# Design review: a nanobody against ferredoxin:thioredoxin reductase

The binder, a nanobody, covers one face of a helix on ferredoxin:thioredoxin reductase, the cysteine-bearing loops beside it and a stretch near the C-terminus. All structures and binding outcomes here are computed predictions, and none comes from an experiment.

Target sequence: MSKTKKEKNIEDTRKFVEMVAKKNAWKLTRDVEFLDSIIDGLNANYNRYGYYSCPCRDGDGVKEEDKDIICPCDYCIPDQEEYGHCYCGLYLTQDFYDSGKETQGIPERRPL

Starting binder: EVQLVESGGGLVQAGGSLRLSCVASGIIRHMTIMAWYRQPPGNERDWVATIFPRVTVYADSVKGRFTVSRDNAKNTLYLQMNSLEPEDTATYYCWDYFNNIWGQGTLVTVSS

Numbering runs sequentially along each chain and follows no antibody scheme. At the start, binder Trp47, Thr50, Phe52 and Val57 lie against the target helix around Ser37, while binder Arg54 forms a salt bridge with target Asp58. In CDR3, Trp95 and Tyr97 flank target Phe34. Each round makes substitutions in the incumbent, the best design so far, and is judged against it.

Round 1. Change: Trp95Phe and Phe98Leu. Predicted effect on the binder's hold on the target: far looser. In the incumbent's CDR3, Trp95 rests on target Phe34, and Phe98 shares a backbone hydrogen bond with target Gly105. The variant has no reliable placement on the target. Smaller side chains may leave this surface underfilled, but neither substitution can be blamed alone, and both are dropped.

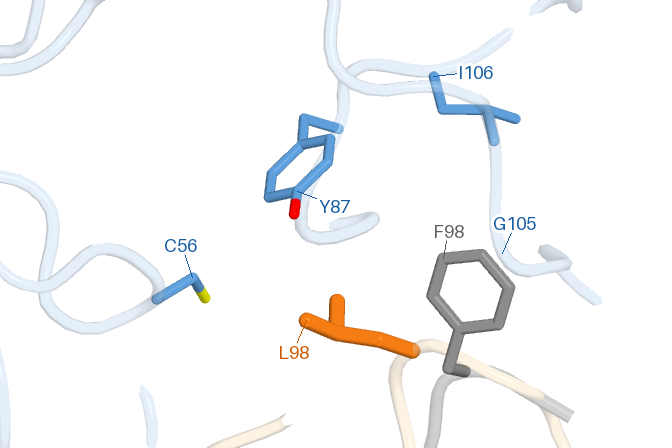
Phe98Leu near target Cys56, Tyr87 and Gly105, with the old side chain gray, the new one orange and target residues blue. Each close-up shows one of several predicted models, with close polar atoms joined by dashes; the description keeps to bonds found in a majority of the models.

Round 2. Tyr97Phe in the binder is expected to lower affinity for the target. Tyr97 hydrogen-bonds to target Thr103 and the backbone of Gln104. Phenylalanine keeps the packing against target Phe34 and Cys88 but loses both polar partners, suggesting that in this design the hydroxyl holds the ring against their loop. Tyrosine stays.

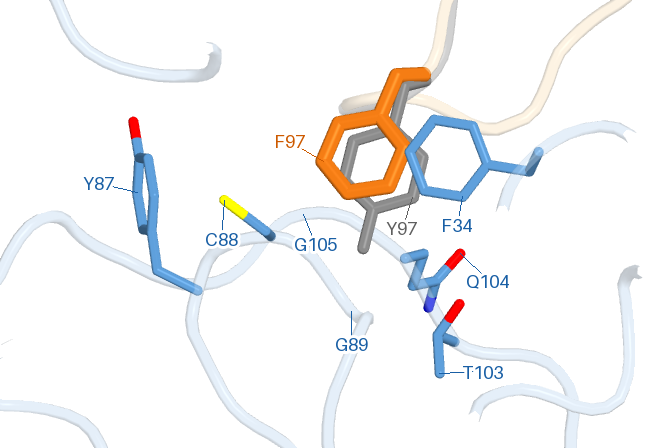
Tyr97Phe among target Phe34, Cys88, Thr103 and Gln104.

Round 3. The variant with Thr50Leu and Asn100Thr shows greatly reduced predicted binding. Thr50 in CDR2 touches target Ser37, and Asn100 in CDR3 hydrogen-bonds to target Glu102. No dependable complex emerges once both change. Leucine may crowd the helix, or threonine may fall short of a partner. Neither is kept.

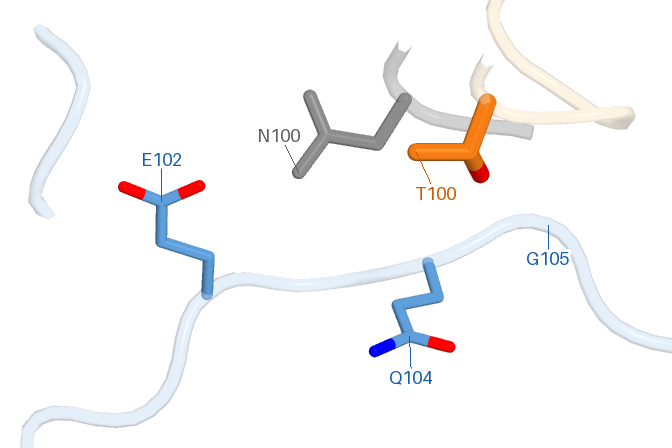
Asn100Thr beside target Glu102, Gln104 and Gly105.

Round 4. Computationally, the binder carrying Thr50His and Pro53Tyr binds much less favorably than the incumbent. Besides Thr50's helix contact, the pair alters Pro53, which seats CDR2 against target Cys56, Arg57 and Asp58. The variant's position is uncertain, so added bulk and lost proline rigidity are only possible causes. The starting design remains the incumbent.

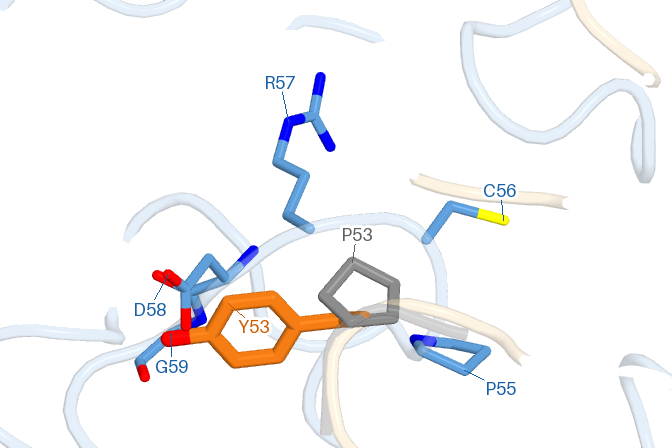
Pro53Tyr, laid onto the earlier design's pose, near target Cys56, Arg57 and Asp58.

Round 5. With Thr32Asn and Ile33Leu in CDR1, the binder is expected to bind more tightly. Thr32 has no consistent partner, whereas the longer Asn32 hydrogen-bonds to the backbone of target Cys56. Leu33 retains isoleucine's contact with that cysteine and adds target Phe34. Elsewhere, binder Arg29 gains a hydrogen bond while Phe98 and Asn100 each lose one. Either the amide's reach or the wider nonpolar packing could explain the gain, and both substitutions carry forward.

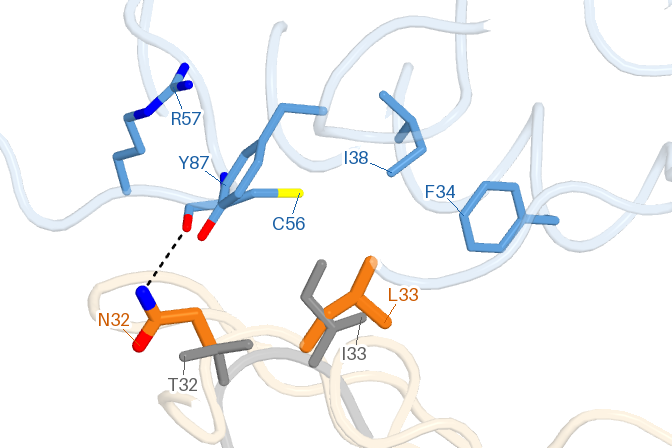
Thr32Asn and Ile33Leu with target Phe34, Ile38 and Cys56.

Round 6. Our model suggests that Phe52Met enhances recognition of the target. The CDR2 phenylalanine touches target Ser37, Ile38, Gly41, Pro55 and Cys56, while methionine retains only Ser37 and Pro55. The contacts do not explain the improvement, although a flexible chain may fit more easily between helix and loop. Met52 joins the incumbent.

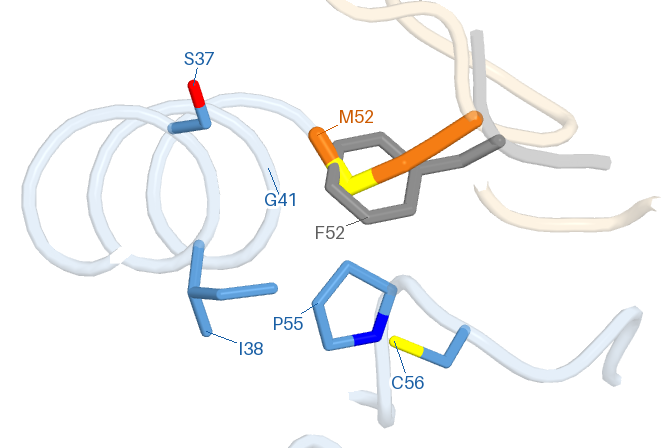
Phe52Met with target Ser37, Ile38, Gly41, Pro55 and Cys56.

Round 7. Change: Tyr97Phe, on the updated incumbent. Predicted effect on the binder's hold: neither appreciably tighter nor looser. The hydrogen bonds to target Thr103 and Gln104 disappear again, but now the ring stays against both, and a backbone bond to target Gly105 persists. That support may make the hydroxyl less important than in round 2. The incumbent keeps Tyr97.

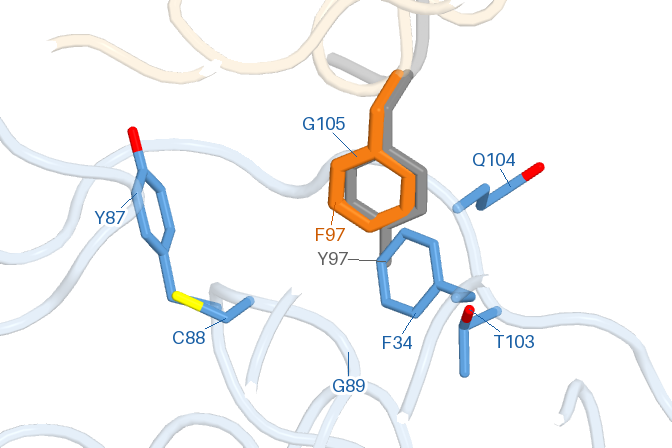
Tyr97Phe with target Phe34, Thr103, Gln104 and Gly105.

Round 8. Phe98Trp in the binder is expected to lower affinity sharply. Phe98 now lies against target Cys56 and Tyr87. Tryptophan keeps both, touches target Gly105 and hydrogen-bonds to the backbone of Ile106. However, binder Arg29 and Asn100 lose their bonds to target Gly105, so the larger ring may gain its contacts at its neighbors' expense. Phe98 stays.

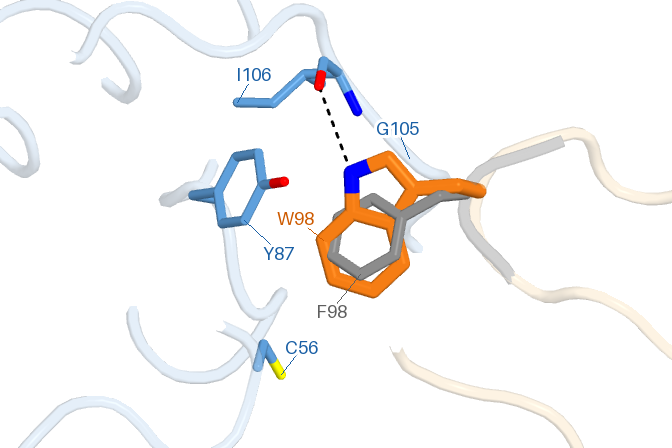
Phe98Trp among target Cys56, Tyr87, Gly105 and Ile106.

Round 9. The variant with His30Asn and Val55Thr shows improved predicted binding. In CDR1, Asn30 preserves histidine's hydrogen bond to target Tyr87. In CDR2, position 55 shifts its contact from target Ala44 to Gly41, while binder Met52 gains target Gly41 and binder Pro53 gains target Cys56. CDR2 may be seating more closely, though this round cannot divide the credit. Both substitutions carry forward.

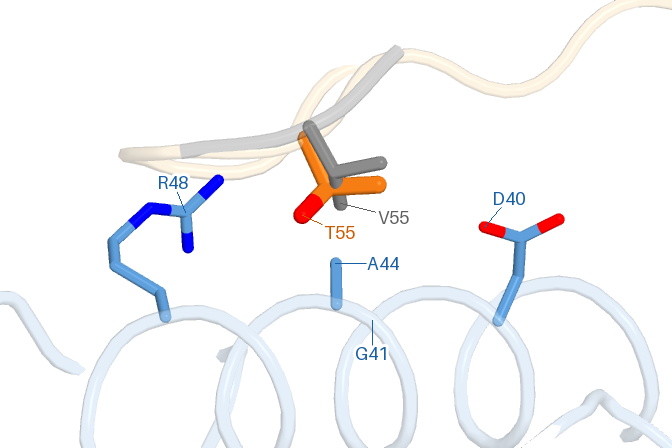
Val55Thr beside target Asp40, Gly41 and Ala44.

Round 10. Computationally, the binder carrying the reversion Thr55Val binds less favorably than the incumbent. Valine keeps threonine's contact with target Gly41 and adds Ala44, while binder Met52 loses that glycine. This isolates a benefit from Thr55, which stays. The two side chains are similar in shape, so a hydroxyl may suit this site better than a methyl, though no hydrogen bond to the target accounts for it.

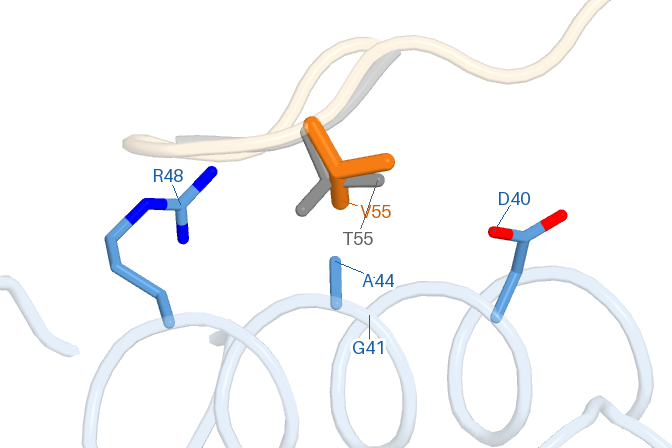
Thr55Val beside target Gly41, Ala44 and Arg48.

Round 11. With Arg54Val, the binder is expected to bind less tightly. This CDR2 arginine pairs with target Asp58, hydrogen-bonds to target Tyr49, and meets target Arg48 through packing and a backbone bond. Valine merely rests against target Asn45 and Tyr49. A short, uncharged side chain probably cannot replace that polar network, so Arg54 remains.

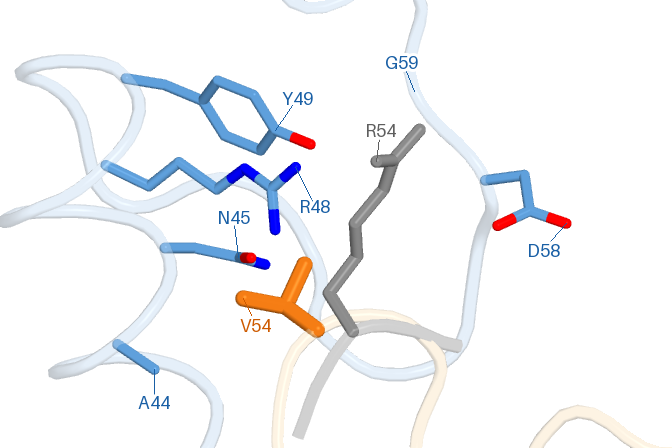
Arg54Val among target Asn45, Arg48, Tyr49 and Asp58.

Round 12. Our model suggests that Arg54Lys with Phe98Tyr leaves recognition about the same. Lysine preserves the interactions with target Asp58 and Arg48 but loses the bond to Tyr49. Binder Tyr98 keeps the ring against target Cys56 and Tyr87 and adds a bond to the latter's backbone. Both substitutions may be tolerated, or their effects may cancel. The incumbent stands.

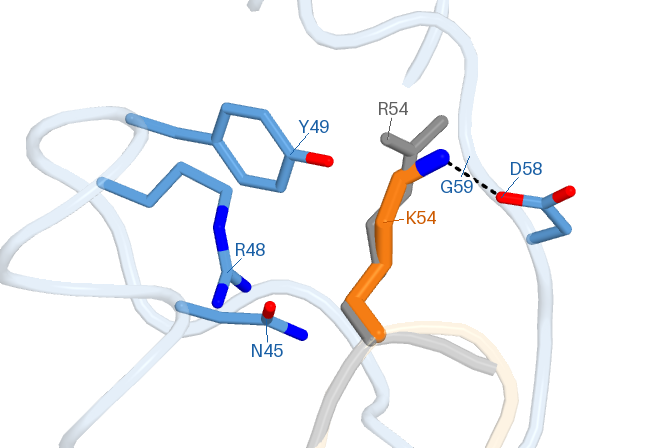
Arg54Lys with target Arg48, Tyr49 and Asp58.

Round 13. Change: Asn32Val and Phe98Val. Predicted effect on the binder's hold: much looser. Val32 touches target Cys56 but lacks the amide that bonds to its backbone. Val98 leaves that cysteine and only grazes target Tyr87 and Gly105. Binder Asn30 and Tyr97 also lose hydrogen bonds. Both polar and aromatic losses plausibly contribute, and the pair is discarded.

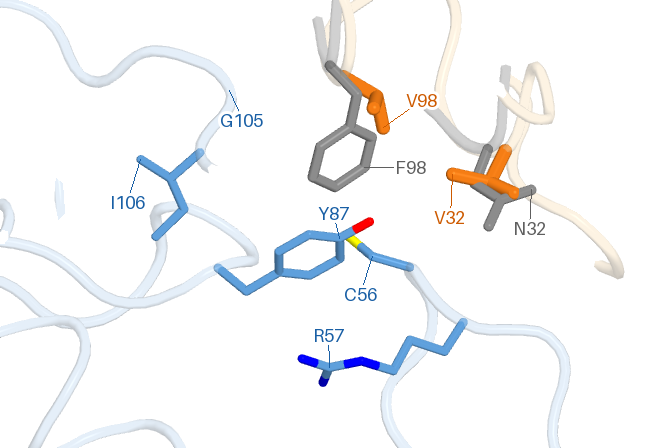
Asn32Val and Phe98Val near target Cys56, Tyr87 and Gly105.

Round 14. Asn30His with Leu33Ile, restoring two starting residues in CDR1, is expected to lower affinity substantially. Histidine now only brushes target Tyr87, without asparagine's hydrogen bond. Isoleucine keeps target Phe34 and adds Cys56, but binder Phe98 loses that cysteine, and binder Tyr97 and Asn100 lose their bonds to target Gly105. The changes in CDR1 appear to unsettle CDR3, and neither is retained.

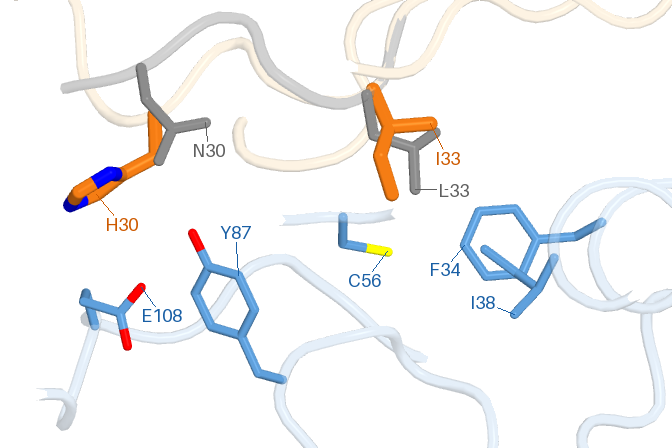
Asn30His and Leu33Ile with target Phe34, Cys56 and Tyr87.

Round 15. The variant with Leu33Trp and Thr55Lys shows severely reduced predicted binding. In the incumbent, Leu33 meets target Phe34 and Thr55 meets target Gly41. The variant cannot be placed with confidence. Either larger side chain might be hard to accommodate so near the helix, and both are set aside.

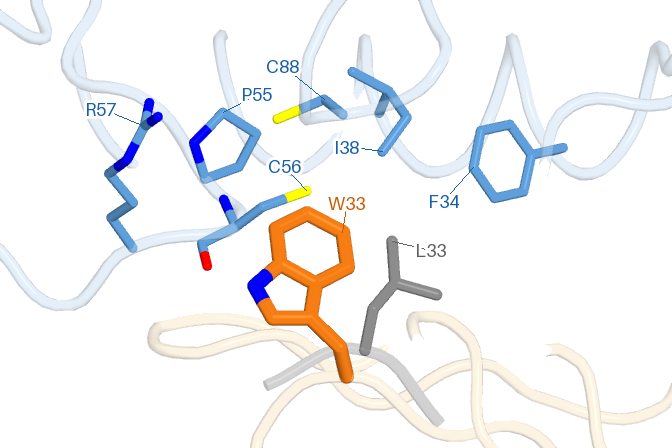
Leu33Trp, laid onto the earlier design's pose, near target Phe34, Ile38 and Cys56.

Round 16. Computationally, the binder carrying Phe98His binds less favorably than the incumbent. Histidine keeps the contact with target Tyr87 but loses Cys56. The smaller, more polar ring seems less able to span the two target loops, so Phe98 stays.

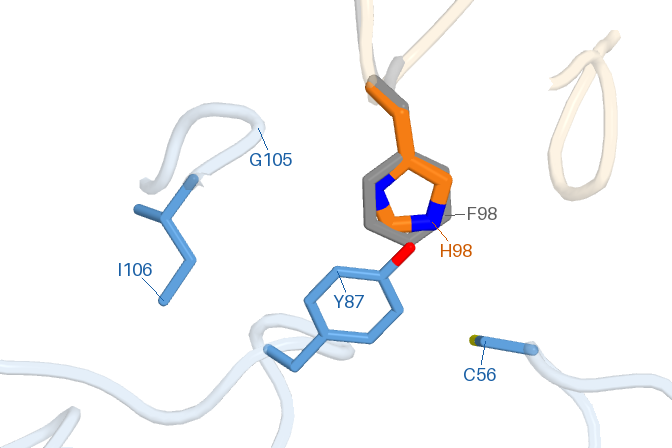
Phe98His near target Cys56 and Tyr87.

Round 17. With Tyr97Arg, the binder is expected to bind far less tightly. Arginine still touches target Phe34 and bonds to Thr103, and it adds a bond to the backbone of target Cys88. It gives up the packing along target Thr103 to Gly105 and the bonds to that stretch's backbone, while binder Trp95 leaves target Phe34. A flat ring probably supports this arrangement better than a flexible, charged chain. Tyr97 remains.

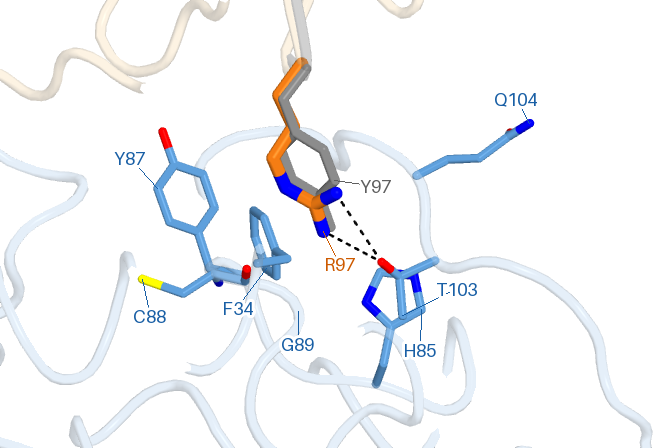
Tyr97Arg among target Phe34, Cys88, Thr103 and Gln104.

Round 18. Our model suggests that Asn30Leu with Phe98Tyr strongly hinders recognition. Leucine cannot make asparagine's hydrogen bond to target Tyr87 and finds no lasting partner. Binder Tyr98 leaves target Cys56 and Tyr87 for Gly105. Because Tyr98 retains those contacts in round 12, Leu30 is the likelier cause, though it is not tested alone. Neither is adopted.

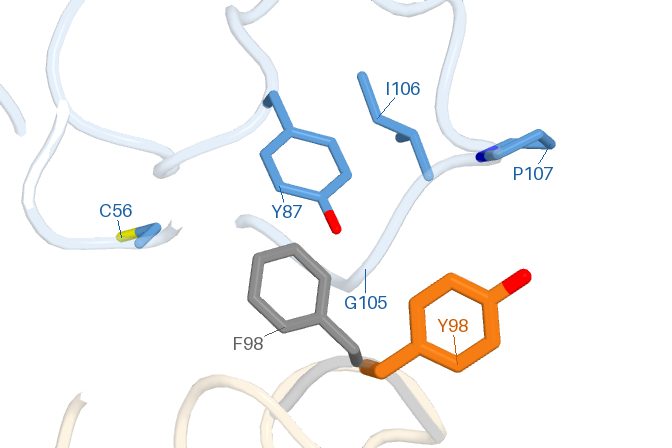
Phe98Tyr with target Cys56, Tyr87 and Gly105.

The best design overall is the incumbent from round 9, carrying His30Asn, Thr32Asn, Ile33Leu, Phe52Met and Val55Thr. It is predicted to bind far better than the starting design, and its interface is modelled with confidence.

Final binder: EVQLVESGGGLVQAGGSLRLSCVASGIIRNMNLMAWYRQPPGNERDWVATIMPRTTVYADSVKGRFTVSRDNAKNTLYLQMNSLEPEDTATYYCWDYFNNIWGQGTLVTVSS

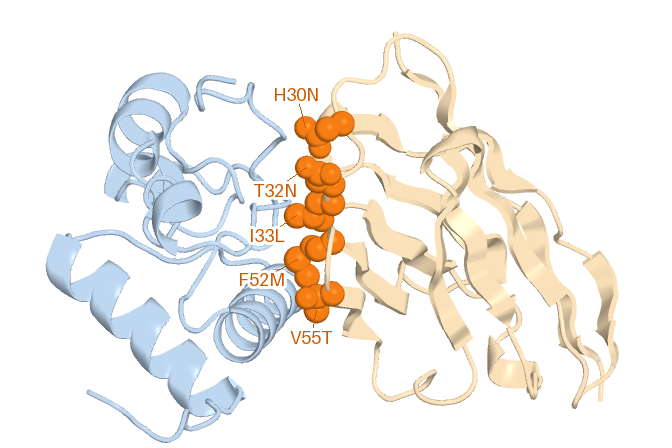
The whole final complex, with the target pale blue, the binder pale orange and the side chains that differ from the start as orange spheres.

Around the target's loops, the predictions favor compact polar side chains in CDR1 and six-membered aromatic rings at binder positions 97 and 98. Binder Asn30 bonds to target Tyr87, binder Asn32 bonds to the backbone of target Cys56, and binder Phe98 spans those same two residues. Binder Tyr97 lies along target Thr103 to Gly105, where the value of its hydroxyl depends on the surrounding design, and binder Asn100 adds a bond to that stretch's backbone.

Along the helix, the predictions favor nonpolar cover for target Phe34 from binder Leu33, Trp95 and Tyr97. In CDR2 they prefer methionine to phenylalanine at 52, threonine to valine at 55, and a long, positively charged side chain at 54 facing target Asp58. They disfavor valine at binder position 54, arginine at 97, and tryptophan or histidine at 98. Extra bulk at binder positions 33, 50, 53 and 55, nonpolar residues at 30 and 32, and aliphatic residues at 98 also fare poorly, but that evidence comes only from paired substitutions.